The binder covers a helical face of a DUF3502 domain-containing protein from Clostridia, where hydrophobic side chains lie among acidic ones, along with loops near the target's N-terminus.

Target sequence: MSIGCIPQKDLGFSFDMTPVQTEYAQMQAVEQEYFNPITNGLVEYDEAIDEALKKLDEAGIDCFLEEYQKQFNAFYESKNK

Starting antibody Fv: VH: QVQLVQSGAEVKKPGSSVKVSCKASGGSINNFIISWVRQAPGQGLEWMGWIFRPFGRTNYAQKFQGRVIITADESSNTAYMELNSLKSEDTAVYYCAKKFDFDIIEFFLGLGGPLDIWGQGTMVTVSS VL: DIVLTQTPLSLPVSLGDQASISCRSSQSLNIRYANTPLHWYLQKPGQSPKLLIYKVSNRDSGVPDRFSGSGSGTDFTLKISRVEAEDLGVYFCSQGLPGYILTFGAGTKLELK

The predicted pose of the binder on its target:
Amino acid sequence: MSIGCIPQKDLGFSFDMTPVQTEYAQMQAVEQEYFNPITNGLVEYDEAIDEALKKLDEAGIDCFLEEYQKQFNAFYESKNK
Amino acid sequence: QVQLVQSGAEVKKPGSSVKVSCKASGGSINNFIISWVRQAPGQGLEWMGWIFRPFGRTNYAQKFQGRVIITADESSNTAYMELNSLKSEDTAVYYCAKKFDFDIIEFFLGLGGPLDIWGQGTMVTVSS
Amino acid sequence: DIVLTQTPLSLPVSLGDQASISCRSSQSLNIRYANTPLHWYLQKPGQSPKLLIYKVSNRDSGVPDRFSGSGSGTDFTLKISRVEAEDLGVYFCSQGLPGYILTFGAGTKLELK
């Protein structure tokens, strides 16, 4: 399940990164080191992707996604009151 | 509903620059990956690049690297595409379009599209 | 770059006909950890493109169920079970494989005989 699955129903929602600022910084570092080589075509996807995803997990992506969902649900409920 | 409304048509001379705006309504630009796609008269679609403002990230097609600058302004809820050193072959309709969903894994992977909401297009004509 | 080859380039039909449009990729679009990023758009005259089908077979909101997509690897098909007047226009396939720029097929013009 991805964060991006609710785009048209999230009118006015803006994610506050403060609660997961550490995880976000760690994910950015993982992106630069492990994903950018893939997306820039410098390494083969199938050879590099398993480690990249492992590093993303270690960086706290699950915690980041949980917080995003929490904030979106709170926004959605307030919009409907 | 999300809508993207672009600035009006422009006529430019070779060697000049153009900056097309794309204003979002019905949603915050910070929630969208915005792509720019152009279509020369009678031709197919050509992707130019994208921006995701919250992560400070842009990506440009190699063909346009060095000539295109894609930006976004949160306060005006507007994305921009600037194309420099214009040539006659840059004559096209320029579209902004948003990626269907934001998915952080797809974002890190660089998975492209789909583009579900498109602006109305901005005709840019480059002629001497 | 990944080249998408659409056939036919022009598809004359009568209303009520079944239509089938092929999109062939220069390399496999199968990837691990993501759905195949092959999408279909319709562009009517004077309009911007509109998303029809995403990730091979998923209809976008509001797209009639007479549209269906299928395929895997390098070969993909868009089918229209009963062409209506509002379906006329140019159909584009598009791919978004990681590590490559986003590209489009040249288009298939669906037009009346």
């Amino acid at each position: 399940m991805s964060i991006g699955c609710i785009p048209q129903k999230d009118l006015g929602f803006s994610f506050d990164m403060t609660p997961v600022q550490t995880e976000y910084a760690q994910m950015q570092a993982v992106e630069q080191e492990y994903f950018n080589p893939i997306t820039n075509g410098l390494v083969e996807y199938d050879e590099a992707i398993d480690e990249a995803l492992k590093k993303l997990d270690e960086a706290g992506i699950d915690c980041f996604l949980e917080e995003y969902q929490k904030q979106f649900n709170a926004f959605y409920e307030s919009k409907n009151k | 509903q999300v809508q993207l409304v672009q600035s009006g048509a422009e006529v430019k001379k070779p060697g000049s620059s153009v900056k097309v705006s794309c204003k979002a309504s019905g949603g915050s630009i910070n929630n969208f990956i915005i792509s720019w796609v152009r279509q020369a008269p009678g031709q197919g679609l050509e992707w130019m690049g994208w921006i995701f403002r919250p992560f400070g990230r842009t990506n440009y097609a190699q063909k346009f690297q060095g000539r295109v600058i894609i930006t976004a302004d949160e306060s005006s809820n507007t994305a921009y595409m600037e194309l420099n050193s214009l040539k006659s072959e840059d004559t096209a309709v320029y579209y902004c379009a948003k990626k269907f969903d934001f998915d952080i894994i797809e974002f890190f992977l660089g998975l492209g599209g789909p583009l579900d909401i498109w602006g109305q297009g901005t005709m840019v004509t480059v002629s001497s | 770059d990944i080249v998408l080859t659409q056939t036919p380039l022009s598809l004359p039909v009568s209303l009520g006909d079944q239509a089938s449009i092929s999109c062939r990729s220069s390399q496999s679009l199968n990837i691990r950890y993501a759905n195949t990023p092959l999408h279909w758009y319709l562009q009517k005259p004077g309009q911007s493109p509109k998303l029809l089908i995403y990730k091979v077979s998923n209809r976008d909101s509001g797209v009639p169920d007479r549209f269906s997509g299928s395929g895997s690897g390098t070969d993909f098909t868009l089918k229209i079970s009963r062409v209506e007047a509002e379906d006329l226009g140019v159909y584009f396939c598009s791919q978004g494989l990681p590590g490559y720029i986003l590209t489009f097929g040249a288009g298939t013009k669906l037009e009346l005989k």

Every structure and binding outcome here comes from a computer model, not from measurement. Numbering is sequential along each chain. Binder residues are marked heavy or light, and all others belong to the target.

Heavy Phe100 grazes Gln8, and heavy Leu109 rests against Phe35, Tyr45 and Ile49. Do heavy Phe100Leu and Leu109Trp strengthen the binder's hold? No, predicted binding gets weaker, and the start remains the parent sequence. The model cannot place this variant reliably. Tryptophan may be too bulky for leucine's site, though either mutation could be responsible.

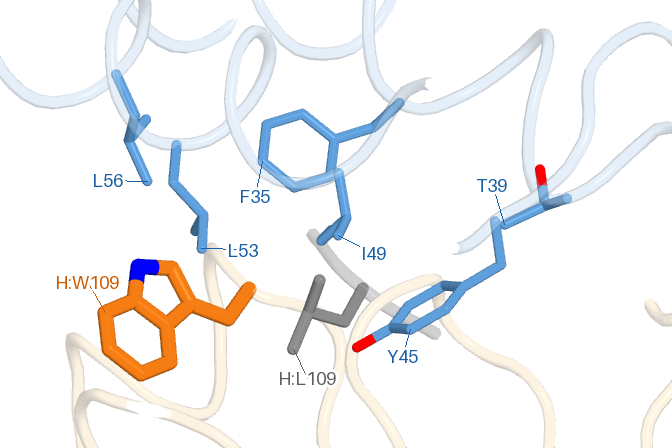
Heavy Leu109Trp near Phe35, Tyr45 and Ile49, with the old side chain gray, the new one orange and target residues blue. In every panel, a dashed line is a polar contact in that particular model; a bond that most other predictions lack is treated as absent in the text.

Heavy Phe55 lies against Met17 and Tyr24, and heavy Phe108 against Met27, Glu31, Phe35 and Leu56. Are heavy Phe55Ile and Phe108Asp likely to make the binder stickier? No, it is predicted to be far less sticky, and both are dropped. No dependable pose emerges. Aspartate would put a negative charge in a mostly oily site beside Glu31, a plausible penalty.

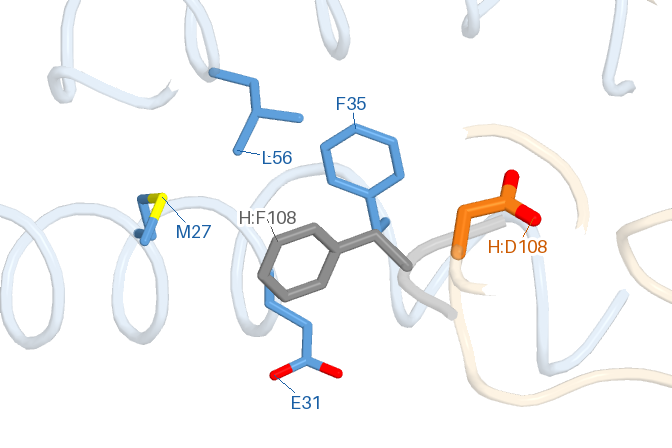
Heavy Phe108Asp, overlaid on the parent pose, with Met27, Glu31, Phe35 and Leu56.

Light Tyr33 covers Ile49, Asp50 and Leu53 and hydrogen-bonds to Asp50, while light Gly99 brushes Ile38, Thr39 and Gly41. Would light Tyr33Lys and Gly99Met make the binder better? Probably not; it looks worse, so the parent sequence stays. With the pose uncertain, one can only infer that lysine poorly replaces the ring's packing, or that methionine crowds glycine's space.

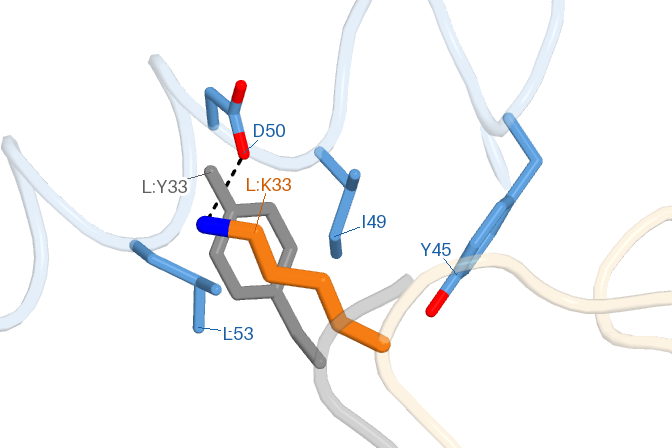
Light Tyr33Lys beside Ile49, Asp50 and Leu53.

Heavy Phe55 meets Met17 and Tyr24, and heavy Phe102 skims Gly4 and Cys5. Do heavy Phe55Met and Phe102His improve binding? No, the pair is predicted to bind far worse and is discarded. Its placement is unresolved. Both replacements of heavy Phe55 remove a ring that may suit Tyr24, but neither is tested alone.

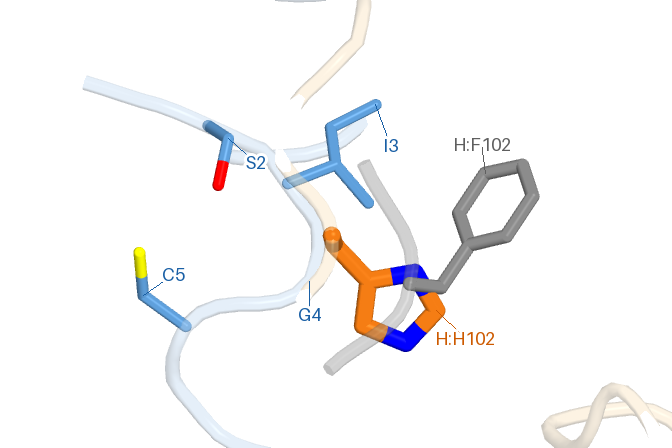
Heavy Phe102His, overlaid on the parent pose, near Gly4 and Cys5.

Heavy Asn31 hydrogen-bonds to the backbone of Phe13. Is it true that heavy Asn31Arg would leave binding unaffected? Yes, essentially unaffected in the prediction, so asparagine stays. Arginine instead bonds to Tyr68 and the Pro7 backbone, leans on Gln8 and bonds to it through its own backbone. These contacts may merely offset the lost bond and the cost of ordering a long side chain.

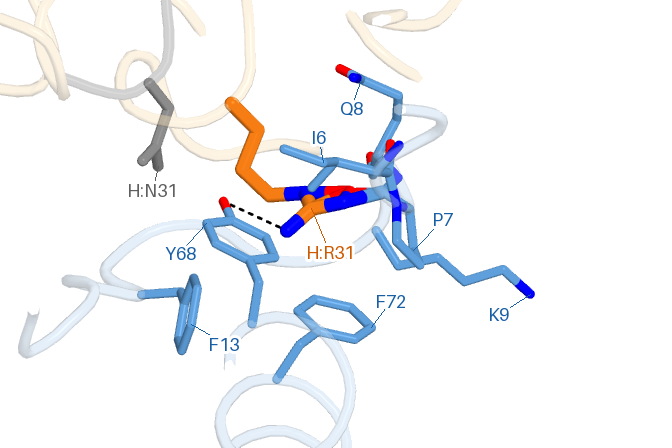
Heavy Asn31Arg among Pro7, Gln8, Phe13 and Tyr68.

Heavy Arg57 forms a salt bridge with Glu31, and heavy Gly110 just reaches Thr39. Do heavy Arg57His and Gly110Ser tighten the grip? No, modelled binding weakens, and neither is kept. There is no trustworthy pose, but histidine, shorter and mostly neutral, probably cannot sustain the bridge. Serine might also restrict the loop.

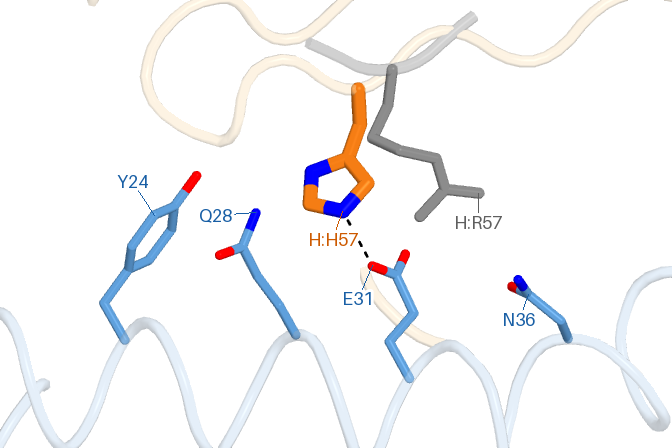
Heavy Arg57His near Tyr24, Gln28 and Glu31.

Heavy Phe108 sits among Met27, Glu31, Phe35 and Leu56. Is heavy Phe108Tyr likely to make the binder stickier? Yes, likely stickier, and this becomes the parent sequence. Tyrosine keeps all those neighbours. Light Tyr100 gains a hydrogen bond to Glu31 and packing against Thr39, while heavy Leu109 loses its packing with Ile49. The added hydroxyl may suit the site's polar rim, though the visible gains lie elsewhere.

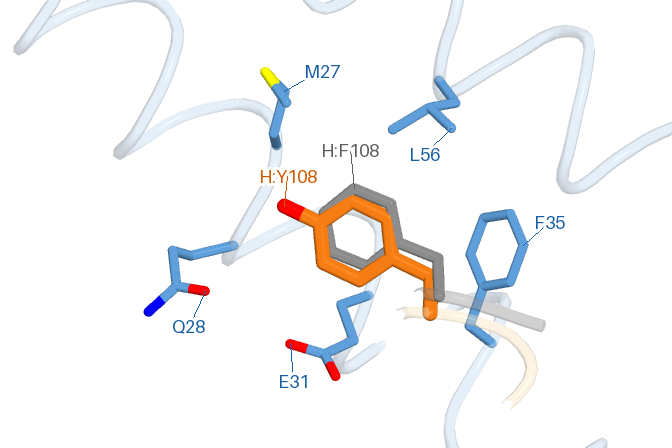
Heavy Phe108Tyr with Met27, Glu31, Phe35 and Leu56.

Heavy Phe100 has only a glancing contact with Gln8, and light Ala34 has no persistent one. Would heavy Phe100Arg and light Ala34Gln make the binder better? Probably, yes, and both join the parent sequence. Arginine finds no lasting partner, and glutamine only brushes Tyr45. Heavy Ile105 gains packing with Leu56 and heavy Leu109 regains Ile49, while heavy Asp103 eases off Gly4. The benefit may come indirectly through loop positioning, and cannot be assigned to either mutation.

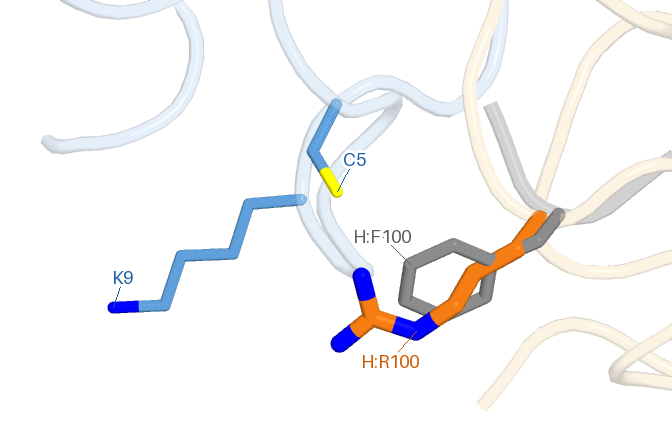
Heavy Phe100Arg near Cys5 and Lys9.

Heavy Ile105 presses against Leu53, Leu56 and Ile61, and heavy Tyr108 against Met27, Glu31, Phe35 and Leu56. Does binding go up with heavy Ile105Thr and Tyr108Phe? No, it is computed to bind worse, so both are set aside. Phenylalanine keeps the same partners, but the smaller, polar threonine hardly reaches its hydrophobic neighbours. That loss and the reversal of an earlier gain may both contribute.

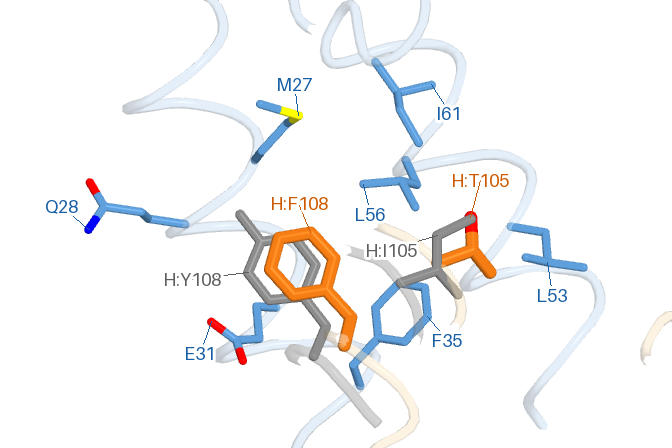
Heavy Ile105Thr and Tyr108Phe with Glu31, Phe35, Leu53, Leu56 and Ile61.

Heavy Asp103 grazes Ser2 and Ile3, while heavy Ile105 nestles against Leu53, Leu56 and Ile61. Is it true that heavy Asp103Phe and Ile105Val would leave binding unaffected? No, predicted binding drops sharply, and the parent sequence stands. The model settles on no clear arrangement. Valine may underfill the hydrophobic patch, or losing aspartate may disturb the loop.

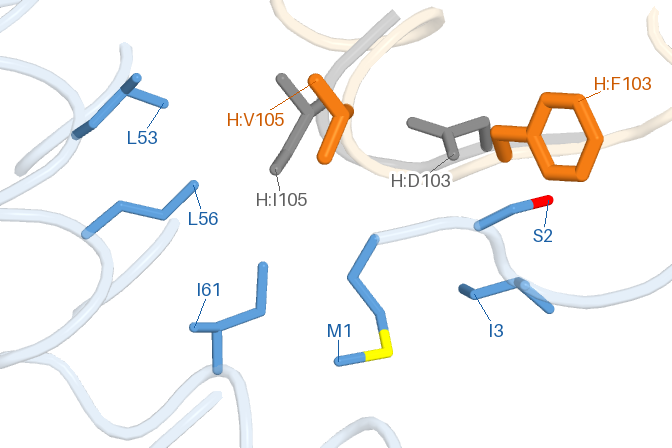
Heavy Asp103Phe and Ile105Val, overlaid on the parent pose, near Ser2, Ile3, Leu53, Leu56 and Ile61.

Heavy Asp101 now has no stable target contact, whereas light Arg32 makes backbone-mediated hydrogen bonds with Tyr45 and Asp46 and salt bridges with Asp46 and Asp50. Do heavy Asp101Phe and light Arg32Val strengthen the hold? No, predicted binding gets much weaker, and neither is retained. The pose is uncertain. Valine cannot pair with the acidic patch, a likely cost, though phenylalanine may add its own.

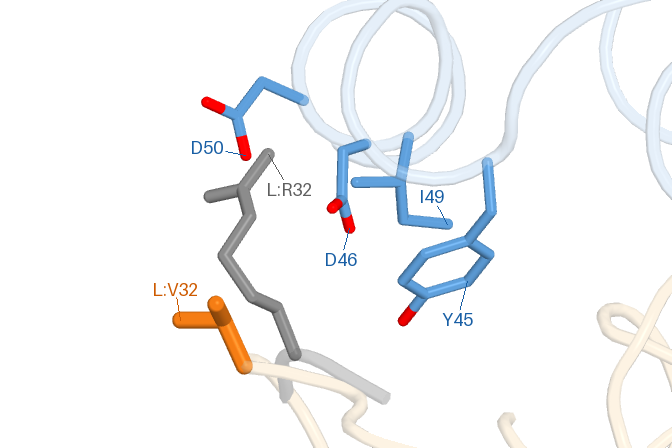
Light Arg32Val beside Tyr45, Asp46 and Asp50.

Heavy Pro54 makes no consistent contact, and heavy Ile104 rests on Met27 and Ile61. Are heavy Pro54Leu and Ile104Leu likely to make the binder stickier? Yes, likely stickier, and both enter the parent sequence. Heavy Leu54 reaches Phe15 and Met17. Heavy Leu104 lies against Ile61, Phe64 and Leu65 and pairs backbones with Gly4. Heavy Asn31 gains a bond to Tyr68, and heavy Phe55 adds packing with Phe64 and a backbone bond to Tyr24. Together, these gains seem to outweigh heavy Ile105 loosening from Leu56 and Ile61 and light Arg32 losing its Asp46 bridge.

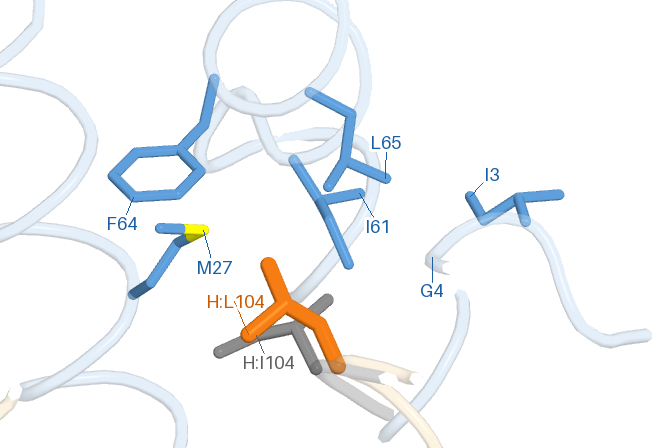
Heavy Ile104Leu with Gly4, Met27, Ile61, Phe64 and Leu65.

Heavy Arg57 still pairs with Glu31, and heavy Asp103 lies against Gly4. Would heavy Arg57Ile and Asp103Gln make the binder better? Probably not; it looks far worse, and both are dropped. No reliable pose shows why, but each mutation removes a charge, and isoleucine offers Glu31 no polar partner.

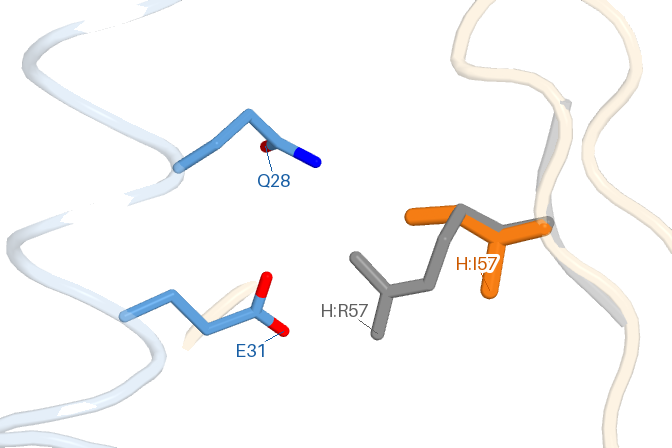
Heavy Arg57Ile, overlaid on the parent pose, near Gln28 and Glu31.

Glu31 receives both heavy Arg57's salt bridge and a hydrogen bond from light Tyr100, which also rests on Thr39. Do heavy Arg57Tyr and light Tyr100Trp improve binding? No, predicted binding is far worse, and the parent sequence is unchanged. The variant cannot be placed with confidence. Replacing both partners may leave Glu31's charge poorly satisfied.

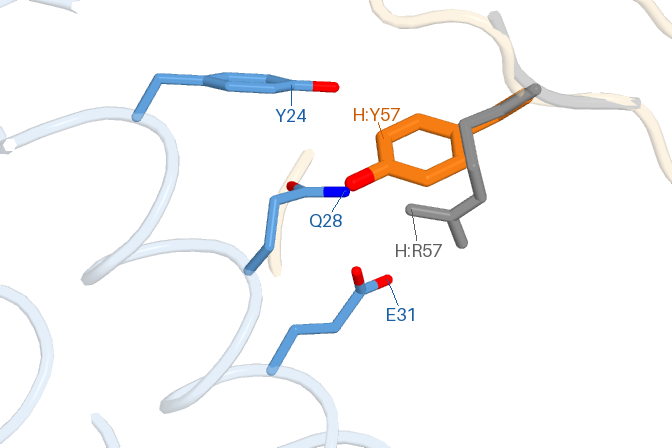
Heavy Arg57Tyr, overlaid on the parent pose, with Tyr24, Gln28 and Glu31.

Heavy Lys99 skims Gln8, and heavy Asp103 sits against Gly4. Is it true that heavy Lys99Arg and Asp103Pro would leave binding unaffected? No, computed binding falls steeply, so neither is kept. The pose is again unresolved. Every replacement of heavy Asp103 fares badly, hinting that aspartate supports the loop's shape, although each comes with a second mutation.

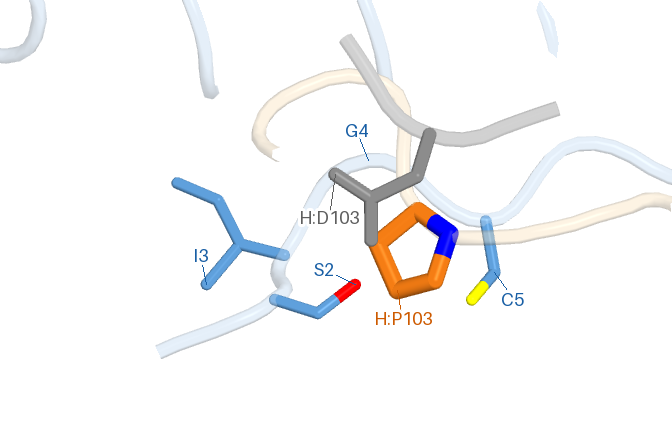
Heavy Asp103Pro, overlaid on the parent pose, near Ser2, Ile3, Gly4 and Cys5.

The best design overall carries heavy Pro54Leu, Phe100Arg, Ile104Leu and Phe108Tyr with light Ala34Gln. Its predicted binding is far better than the start's, and its interface is modelled with confidence.

Final sequence: VH: QVQLVQSGAEVKKPGSSVKVSCKASGGSINNFIISWVRQAPGQGLEWMGWIFRLFGRTNYAQKFQGRVIITADESSNTAYMELNSLKSEDTAVYYCAKKRDFDLIEFYLGLGGPLDIWGQGTMVTVSS VL: DIVLTQTPLSLPVSLGDQASISCRSSQSLNIRYQNTPLHWYLQKPGQSPKLLIYKVSNRDSGVPDRFSGSGSGTDFTLKISRVEAEDLGVYFCSQGLPGYILTFGAGTKLELK

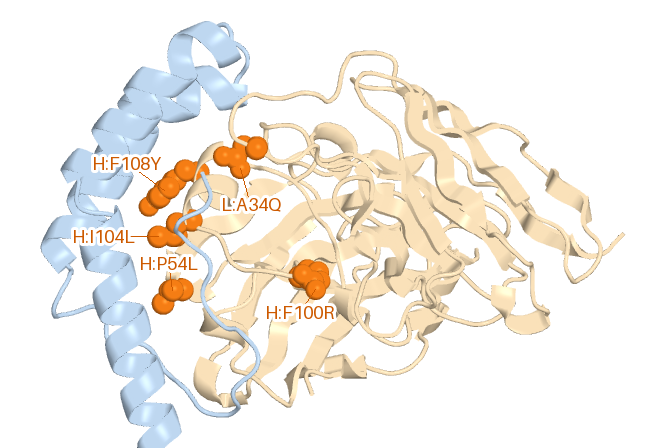
The whole final complex, with the target pale blue, the binder pale orange and side chains that differ from the start as orange spheres.

For this target, the predictions favor a hydrophobic heavy CDR3 against the helices: heavy Leu104 on Ile61, Phe64 and Leu65, heavy Ile105 on Leu53, heavy Tyr108 between Met27 and Phe35, and heavy Leu109 on Phe35, Tyr45 and Ile49. Heavy Leu54 and Phe55 extend that cover across Phe15, Met17 and Tyr24. Acidic residues want positive or hydrogen-bonding partners: heavy Arg57 and light Tyr100 for Glu31, and light Arg32 and Tyr33 for Asp50.

The predictions argue against removing those arginines, replacing heavy Asp103, shrinking heavy Ile105 or giving up the rings at heavy 55, heavy 108 and light 33. These cautions rest on paired mutations, and only heavy Phe108Tyr shows a predicted gain on its own.